Shaping a nanobody against a Bradyrhizobium DUF6894 protein

The starting design was a 119-residue nanobody modelled against a helix, a strand and nearby loops of its target, a DUF6894 domain-containing protein from Bradyrhizobium. All structures and binding effects described here were predicted by computer rather than measured at the bench.

Target sequence: MPRYHFKLVDSRRVSDYGLHELIDDTIAQIEAIKLARSLRAERPELSGQNYSISVTTEDGIGICVIPLDDI

Starting design: EVQLVESGGGVVQPGGSLRLSCAASGFSVSDAFMYWYRQAAGIERELIASIEINGSTKYVDSVKGRFTISRDNSENTMYLQMNSLRAEDTGLYYCAAFPIYSPDDELYWGQGTLVTVSS

In silico complex, binder last:
Amino acid sequence: MPRYHFKLVDSRRVSDYGLHELIDDTIAQIEAIKLARSLRAERPELSGQNYSISVTTEDGIGICVIPLDDI
Amino acid sequence: EVQLVESGGGVVQPGGSLRLSCAASGFSVSDAFMYWYRQAAGIERELIASIEINGSTKYVDSVKGRFTISRDNSENTMYLQMNSLRAEDTGLYYCAAFPIYSPDDELYWGQGTLVTVSS
């Protein structure tokens, strides 16, 4: 199964959420959406601050960027 | 209740065009991440195109430049415009959706529409 790297990013900071083995790019994008929803609910101070969940393949190919404010 | 209904499949000669539709109900297509998959006989279902809420699109290499994903919010429908069709494009085409505001956290699937490209 492909591996995907999840990060929480803004203009200055990157927080690493690890590598995950997932079936395909669709599932990786869905997991990013779920993570973004969870972060918005648990940490409302992140809203309006241009945070995003960034997902790449293990080799660094961009899959998606999910802005927290779009969720 | 969330439903997806594909249509527009059929038989077409190589080099021809088809437009597939995915009519959505139970959510707005503008509030969902949406996908097209295809499944040829004897092969696992493969992702071929996606469209994000912001309108950003992605395609697998085998369809880039030939297929275009789009949506029409007033019809609440997603489309796949397929041009320059080839025999290897033959298969069952599925739409899928992940609505952002759905409490279910589920990926929803249509039942598929058959595309046959034959010479």

Numbering is sequential along each chain and follows no antibody scheme. Residues belong to the binder unless marked as the target's.

In CDR1, Phe33 lay against target Gln29, Ile33 and Ile66, while Tyr35 touched target Thr26 and hydrogen-bonded to target Gln29. Framework Tyr37 made hydrogen bonds to target Asp24 and Thr26. In CDR2, Glu52 bonded to target Gln29, and Lys58 to the backbone of target Ile63. In CDR3, Phe98 covered target Ile30, Ile33 and Lys34, and Leu107 rested on target Thr26 and Ile30. Target Arg37 was held by the backbones of Pro99 and Ile100 and by a salt bridge from Asp105.

1. Tyr35Ser, Phe98Trp and Ile100Leu together were predicted to be damaging relative to the starting design, the first incumbent (the best design so far). The variant could not be placed reliably, so its contacts were unknown. Serine may have been too short to replace Tyr35 at target Thr26 and Gln29, but no single swap could be blamed.

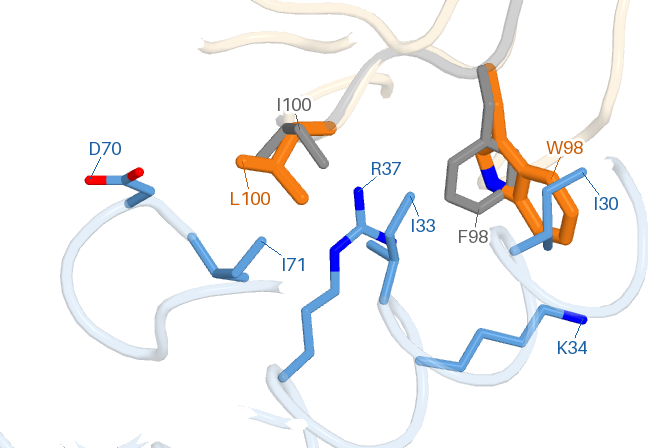
Phe98Trp and Ile100Leu are laid onto the earlier pose near target Ile30, Ile33 and Ile71, with old side chains gray, new ones orange and target residues blue. Throughout, dashed lines are the polar contacts of just the one model drawn; the text counts only contacts that most of the models share.

2. Combining Tyr35Asn, Ile100Trp and Leu107Lys gave a predicted loss, and no dependable pose emerged. Plausible costs included losing the Tyr35 ring, adding bulk where Ile100 had touched target Ile71, and bringing a charge up to the nonpolar target Ile30.

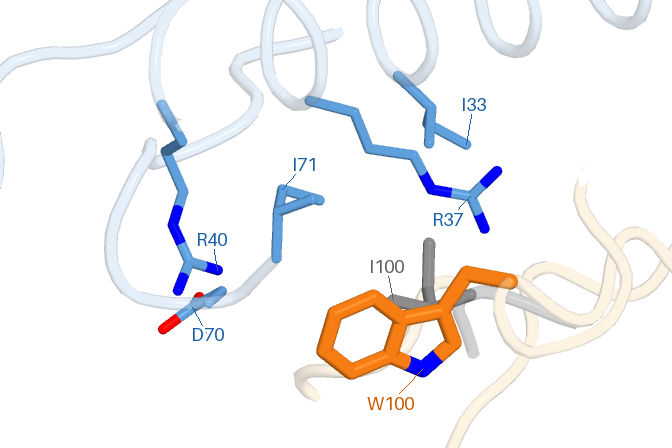
Ile100Trp is overlaid on the earlier pose beside target Ile33, Arg37 and Ile71.

3. The pair Lys58Asp and Leu107Tyr was computed to be unfavorable, with the binding geometry left uncertain. Aspartate cannot donate the hydrogen bond that lysine had given the backbone of target Ile63, and tyrosine may have fitted poorly over target Thr26 and Ile30.

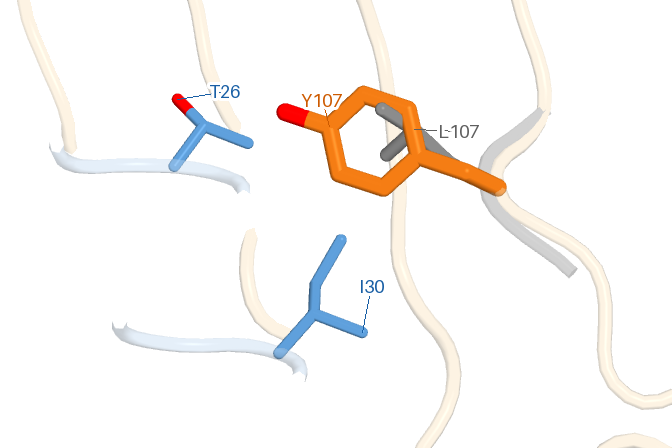
Leu107Tyr is superimposed on the earlier pose next to target Thr26 and Ile30.

4. Lys58Arg with Asp105Glu was predicted to be advantageous, and the variant became the incumbent. Where lysine had bonded to the backbone of target Ile63, arginine lay against that residue and bonded to the backbone of target Gly62. Glu105 kept aspartate's contacts with target Lys34 and Arg37, and framework Leu47 gained contact with target Asp25. Arginine's broad, flat end can pack and donate hydrogen bonds at once, which may explain the gain, although the swaps were not separated.

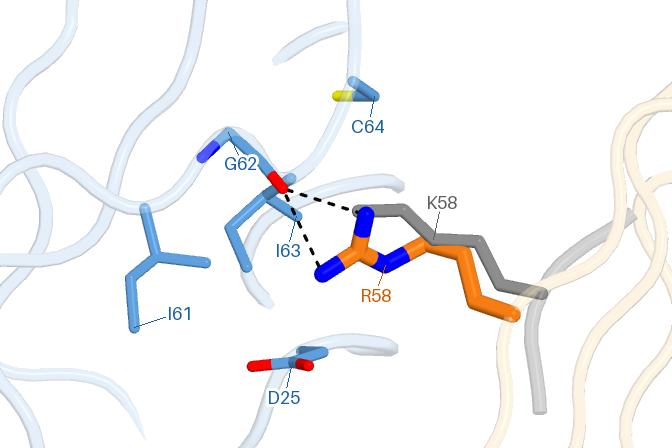
Lys58Arg is shown with target Asp25, Gly62 and Ile63.

5. With Phe33Ser and Ile100Tyr, the design was expected to be a much weaker binder. Its position on the target was unresolved. Serine could hardly replace a phenyl ring across target Gln29, Ile33 and Ile66, and tyrosine may have disturbed the backbone bond from position 100 to target Arg37.

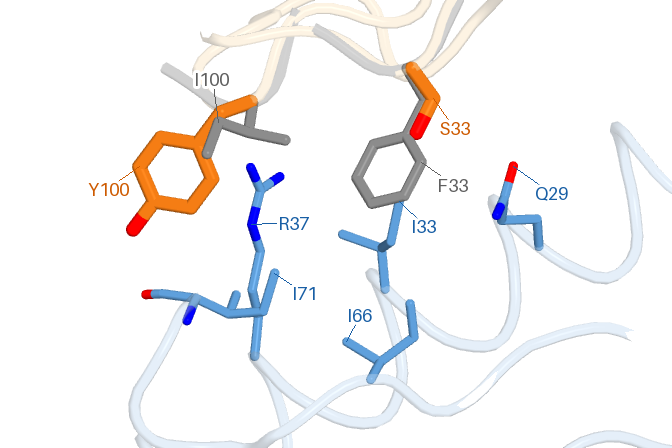
Phe33Ser and Ile100Tyr are laid onto the earlier pose among target Gln29, Ile33, Arg37 and Ile66.

6. Ile53Ser and Ile100Leu brought a large predicted gain, and both were carried forward. Leu100 kept the backbone bond to target Arg37 and added packing against target Ile33, while Glu52 lost its bond to target Gln29. Leucine branches farther from the backbone than isoleucine, which probably suited this nonpolar surface. Position 53 had no lasting contact before or after, though an indirect contribution remained possible.

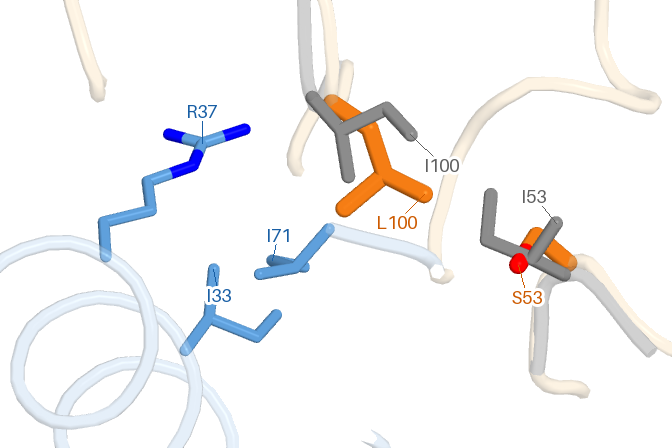
Ile100Leu and Ile53Ser are shown with target Ile33, Arg37 and Ile71.

7. Glu52Gln, Phe98Tyr and Ser102Leu were computed to be favorable, and all three entered the incumbent. Glu52 had only grazed the target, whereas glutamine, whose amide can donate as well as accept hydrogen bonds, bonded to the backbone of target Ile63. Tyr98 covered target Ile30 and Ile33 as phenylalanine had, position 102 still made no steady contact, and Glu105 stopped packing against target Lys34. The new bond was a likely but unproven source of the gain.

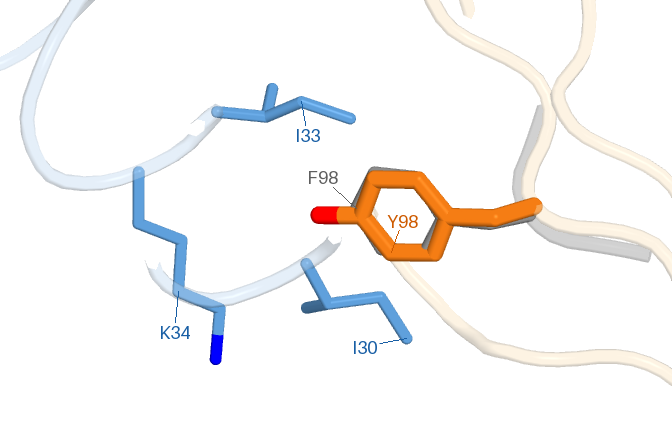
Phe98Tyr appears beside target Ile30, Ile33 and Lys34.

8. The reversions Arg58Lys and Glu105Asp produced a predicted loss. Lysine kept the contacts with target Gly62 and Ile63 but lacked the salt bridge to target Asp25 that Arg58 made in this incumbent. Position 105 switched its salt bridge from target Arg37 to target Lys34. The shorter reach of either side chain could have mattered.

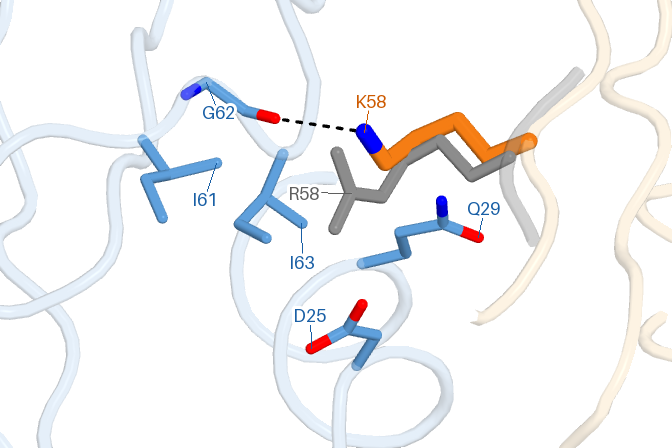
Arg58Lys is drawn with target Asp25, Gly62 and Ile63.

9. Tyr35Leu, Tyr98Val and Leu100Tyr were predicted to be severely damaging, and no trustworthy pose was found. Leucine lacked the hydroxyl for bonding to target Gln29, valine offered less surface to target Ile30 and Ile33, and tyrosine may have crowded the place Leu100 had occupied against target Ile33 and Ile71.

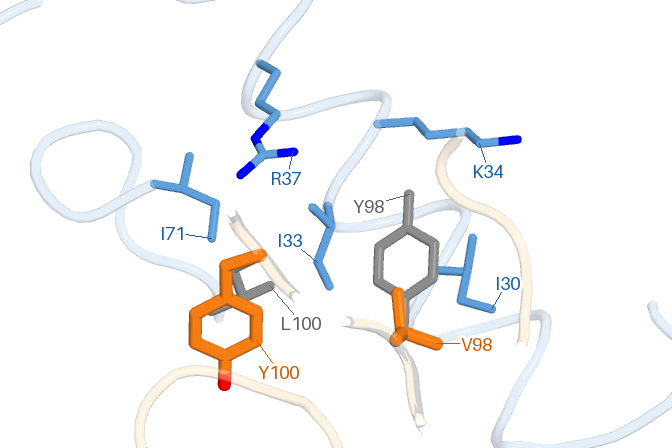
Leu100Tyr and Tyr98Val are overlaid on the earlier pose near target Ile30, Ile33 and Ile71.

10. A variant carrying Arg58His, Leu100Val and Leu107Arg was expected to be a far weaker binder. Its contacts could not be assigned. Histidine probably could not sustain the salt bridge to target Asp25, valine shortened a packing side chain, and arginine put a charge where leucine had covered target Thr26 and Ile30.

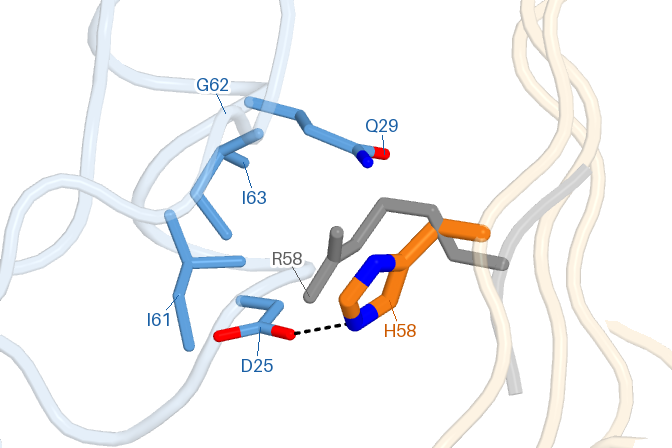
Arg58His is shown near target Asp25, Gly62 and Ile63.

11. Ser56Val with Glu105Asp was predicted to be tolerated, with essentially no change, so the incumbent stayed. Neither residue at position 56 steadily touched the target, and Asp105 again paired with target Lys34 in place of target Arg37. Either salt bridge apparently served, which pointed to Arg58Lys as the main cost in trial 8.

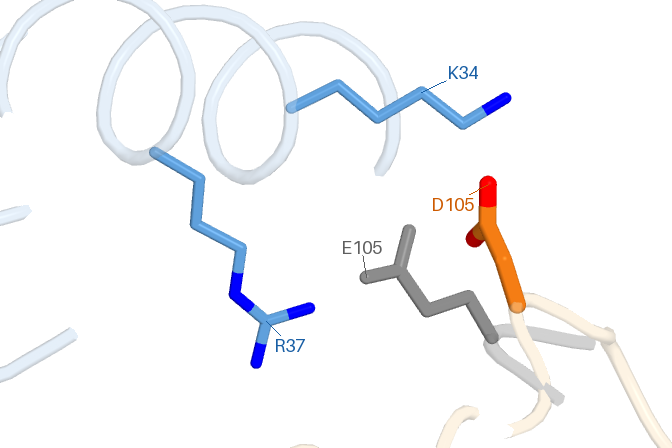
Glu105Asp appears with target Lys34 and Arg37.

12. Gln52Glu and Leu100Ile led to a large predicted loss. Glutamate gave up the backbone bond to target Ile63 and merely brushed the surface. Isoleucine kept the backbone bond to target Arg37 but lost the packing against target Ile33 and Ile71. Two conservative swaps thus undid contacts gained in trials 6 and 7, though their shares of the loss were unknown.

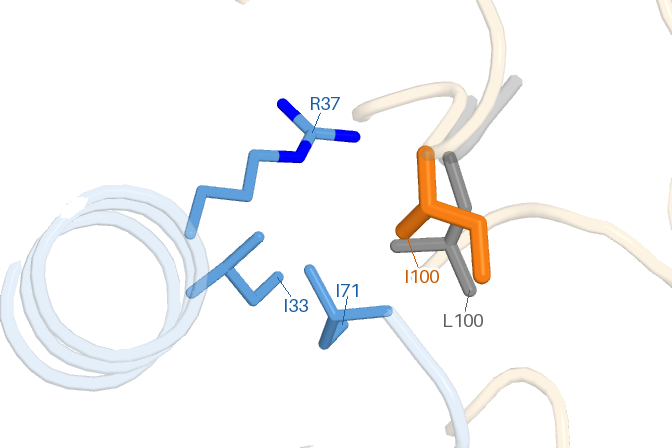
Leu100Ile is drawn beside target Ile33, Arg37 and Ile71.

13. Phe33Pro, Tyr35Phe and Arg58Lys were computed to be strongly unfavorable, leaving no convincing pose. The swaps removed the ring lying on target Ile33 and Ile66, the hydroxyl serving target Gln29, and the arginine paired with target Asp25. Proline may also have distorted the CDR1 backbone.

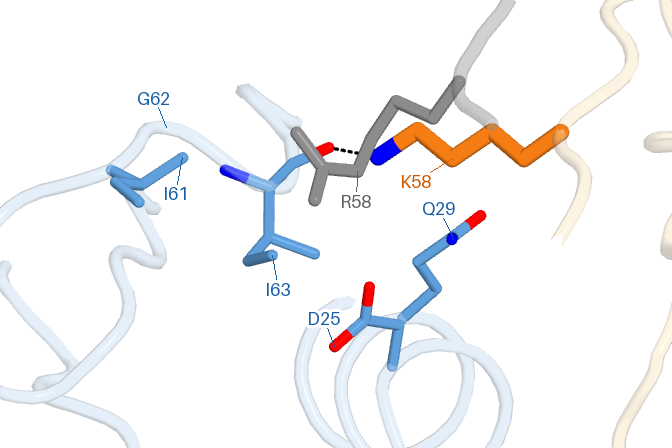
Arg58Lys is pictured among target Asp25, Gln29, Gly62 and Ile63.

14. Arg58Thr and Leu102Thr were predicted to be damaging. Thr58 only skimmed target Ile63, without arginine's bonds to target Asp25 and Gly62. Since position 102 had no persistent contact in either form, the lost reach at position 58 was the likelier cause.

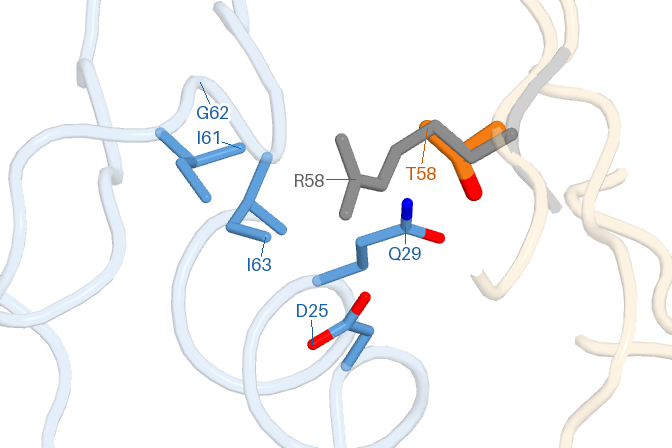
Arg58Thr is shown alongside target Asp25, Gly62 and Ile63.

15. For Tyr35Phe with Tyr98His, the predicted loss was large, and the complex could not be modelled with confidence. Keeping rings at both positions was evidently not enough. Phenylalanine lacked the hydroxyl for target Gln29, and the smaller, more polar histidine probably suited target Ile30 and Ile33 less well.

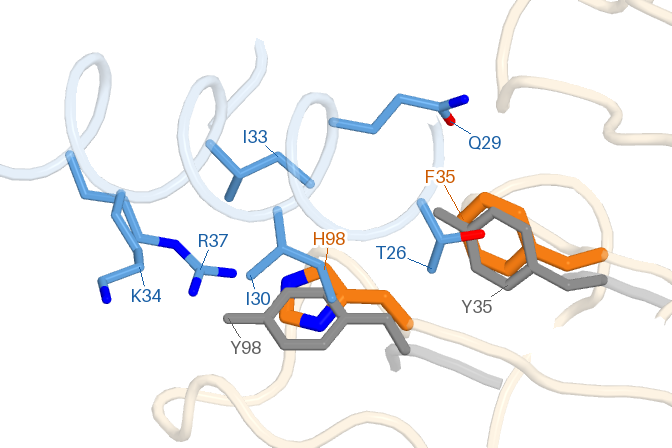
Tyr98His and Tyr35Phe appear with target Thr26, Gln29, Ile30 and Ile33.

16. Phe33Gln and Leu100Gln were computed to be highly unfavorable, and the nanobody adopted a different pose. Gln33 touched target Thr26 instead of target Gln29, Ile33 and Ile66, while Gln100 held no stable contact. Both old side chains had covered target Ile33, suggesting that this hydrophobic packing helped set the orientation.

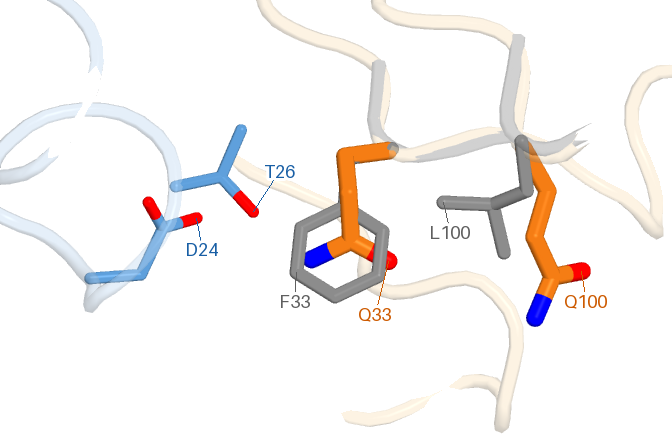
Phe33Gln and Leu100Gln are shown with target Asp24 and Thr26, the old binder laid onto the new pose.

17. With Ser28Thr, Glu105Asp and Glu106Leu, the design was expected to be a weaker binder. Asp105 again exchanged target Arg37 for target Lys34, and Leu100 lost contact with target Ile71. Positions 28 and 106 had no steady contacts before or after, and Glu105Asp had been tolerated in trial 11, so the direct contacts of the swapped residues did not explain the loss.

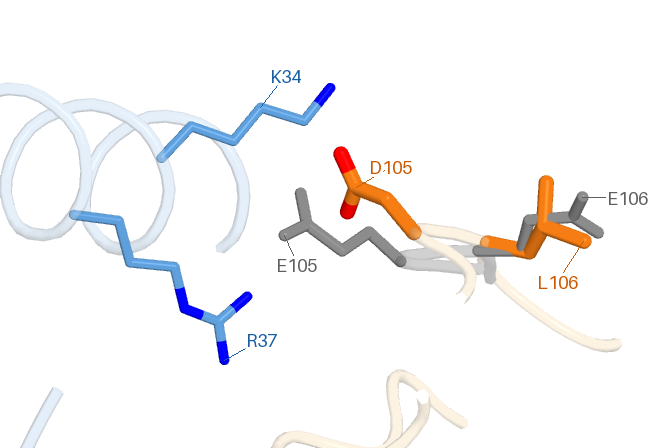
Glu105Asp and Glu106Leu are drawn with target Lys34 and Arg37.

The best design overall was the incumbent from trial 7, carrying Glu52Gln, Ile53Ser, Lys58Arg, Phe98Tyr, Ile100Leu, Ser102Leu and Asp105Glu. It represented a large predicted gain over the start, and its confidently modelled interface also included a hydrogen bond from Tyr101 to the backbone of target Asp70.

Final design: EVQLVESGGGVVQPGGSLRLSCAASGFSVSDAFMYWYRQAAGIERELIASIQSNGSTRYVDSVKGRFTISRDNSENTMYLQMNSLRAEDTGLYYCAAYPLYLPDEELYWGQGTLVTVSS

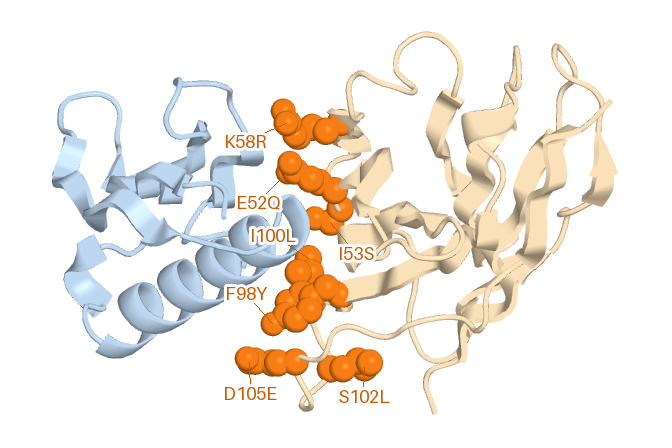
The whole final complex is shown with the target pale blue, the binder pale orange and side chains that differ from the start as orange spheres.

Against this target, the predictions favored nonpolar cover for target Ile30, Ile33, Ile66 and Ile71: phenylalanine at binder position 33, tyrosine or phenylalanine at 98, and leucine at 100 and 107. Around that patch they favored polar groups with sufficient reach: Tyr35 for target Gln29, Gln52 for the backbone of target Ile63, and Arg58 for target Asp25 and Gly62. Either acidic residue appeared acceptable at 105, while Tyr37, which bonded to target Asp24 and Thr26, was never varied.

The predictions disfavored designs that lost the ring at 33, replaced Tyr35, shortened Arg58, or put small side chains at 98, aromatic or polar ones at 100, or positive charge at 107. Because every trial combined swaps, each of these single-position preferences remains an inference.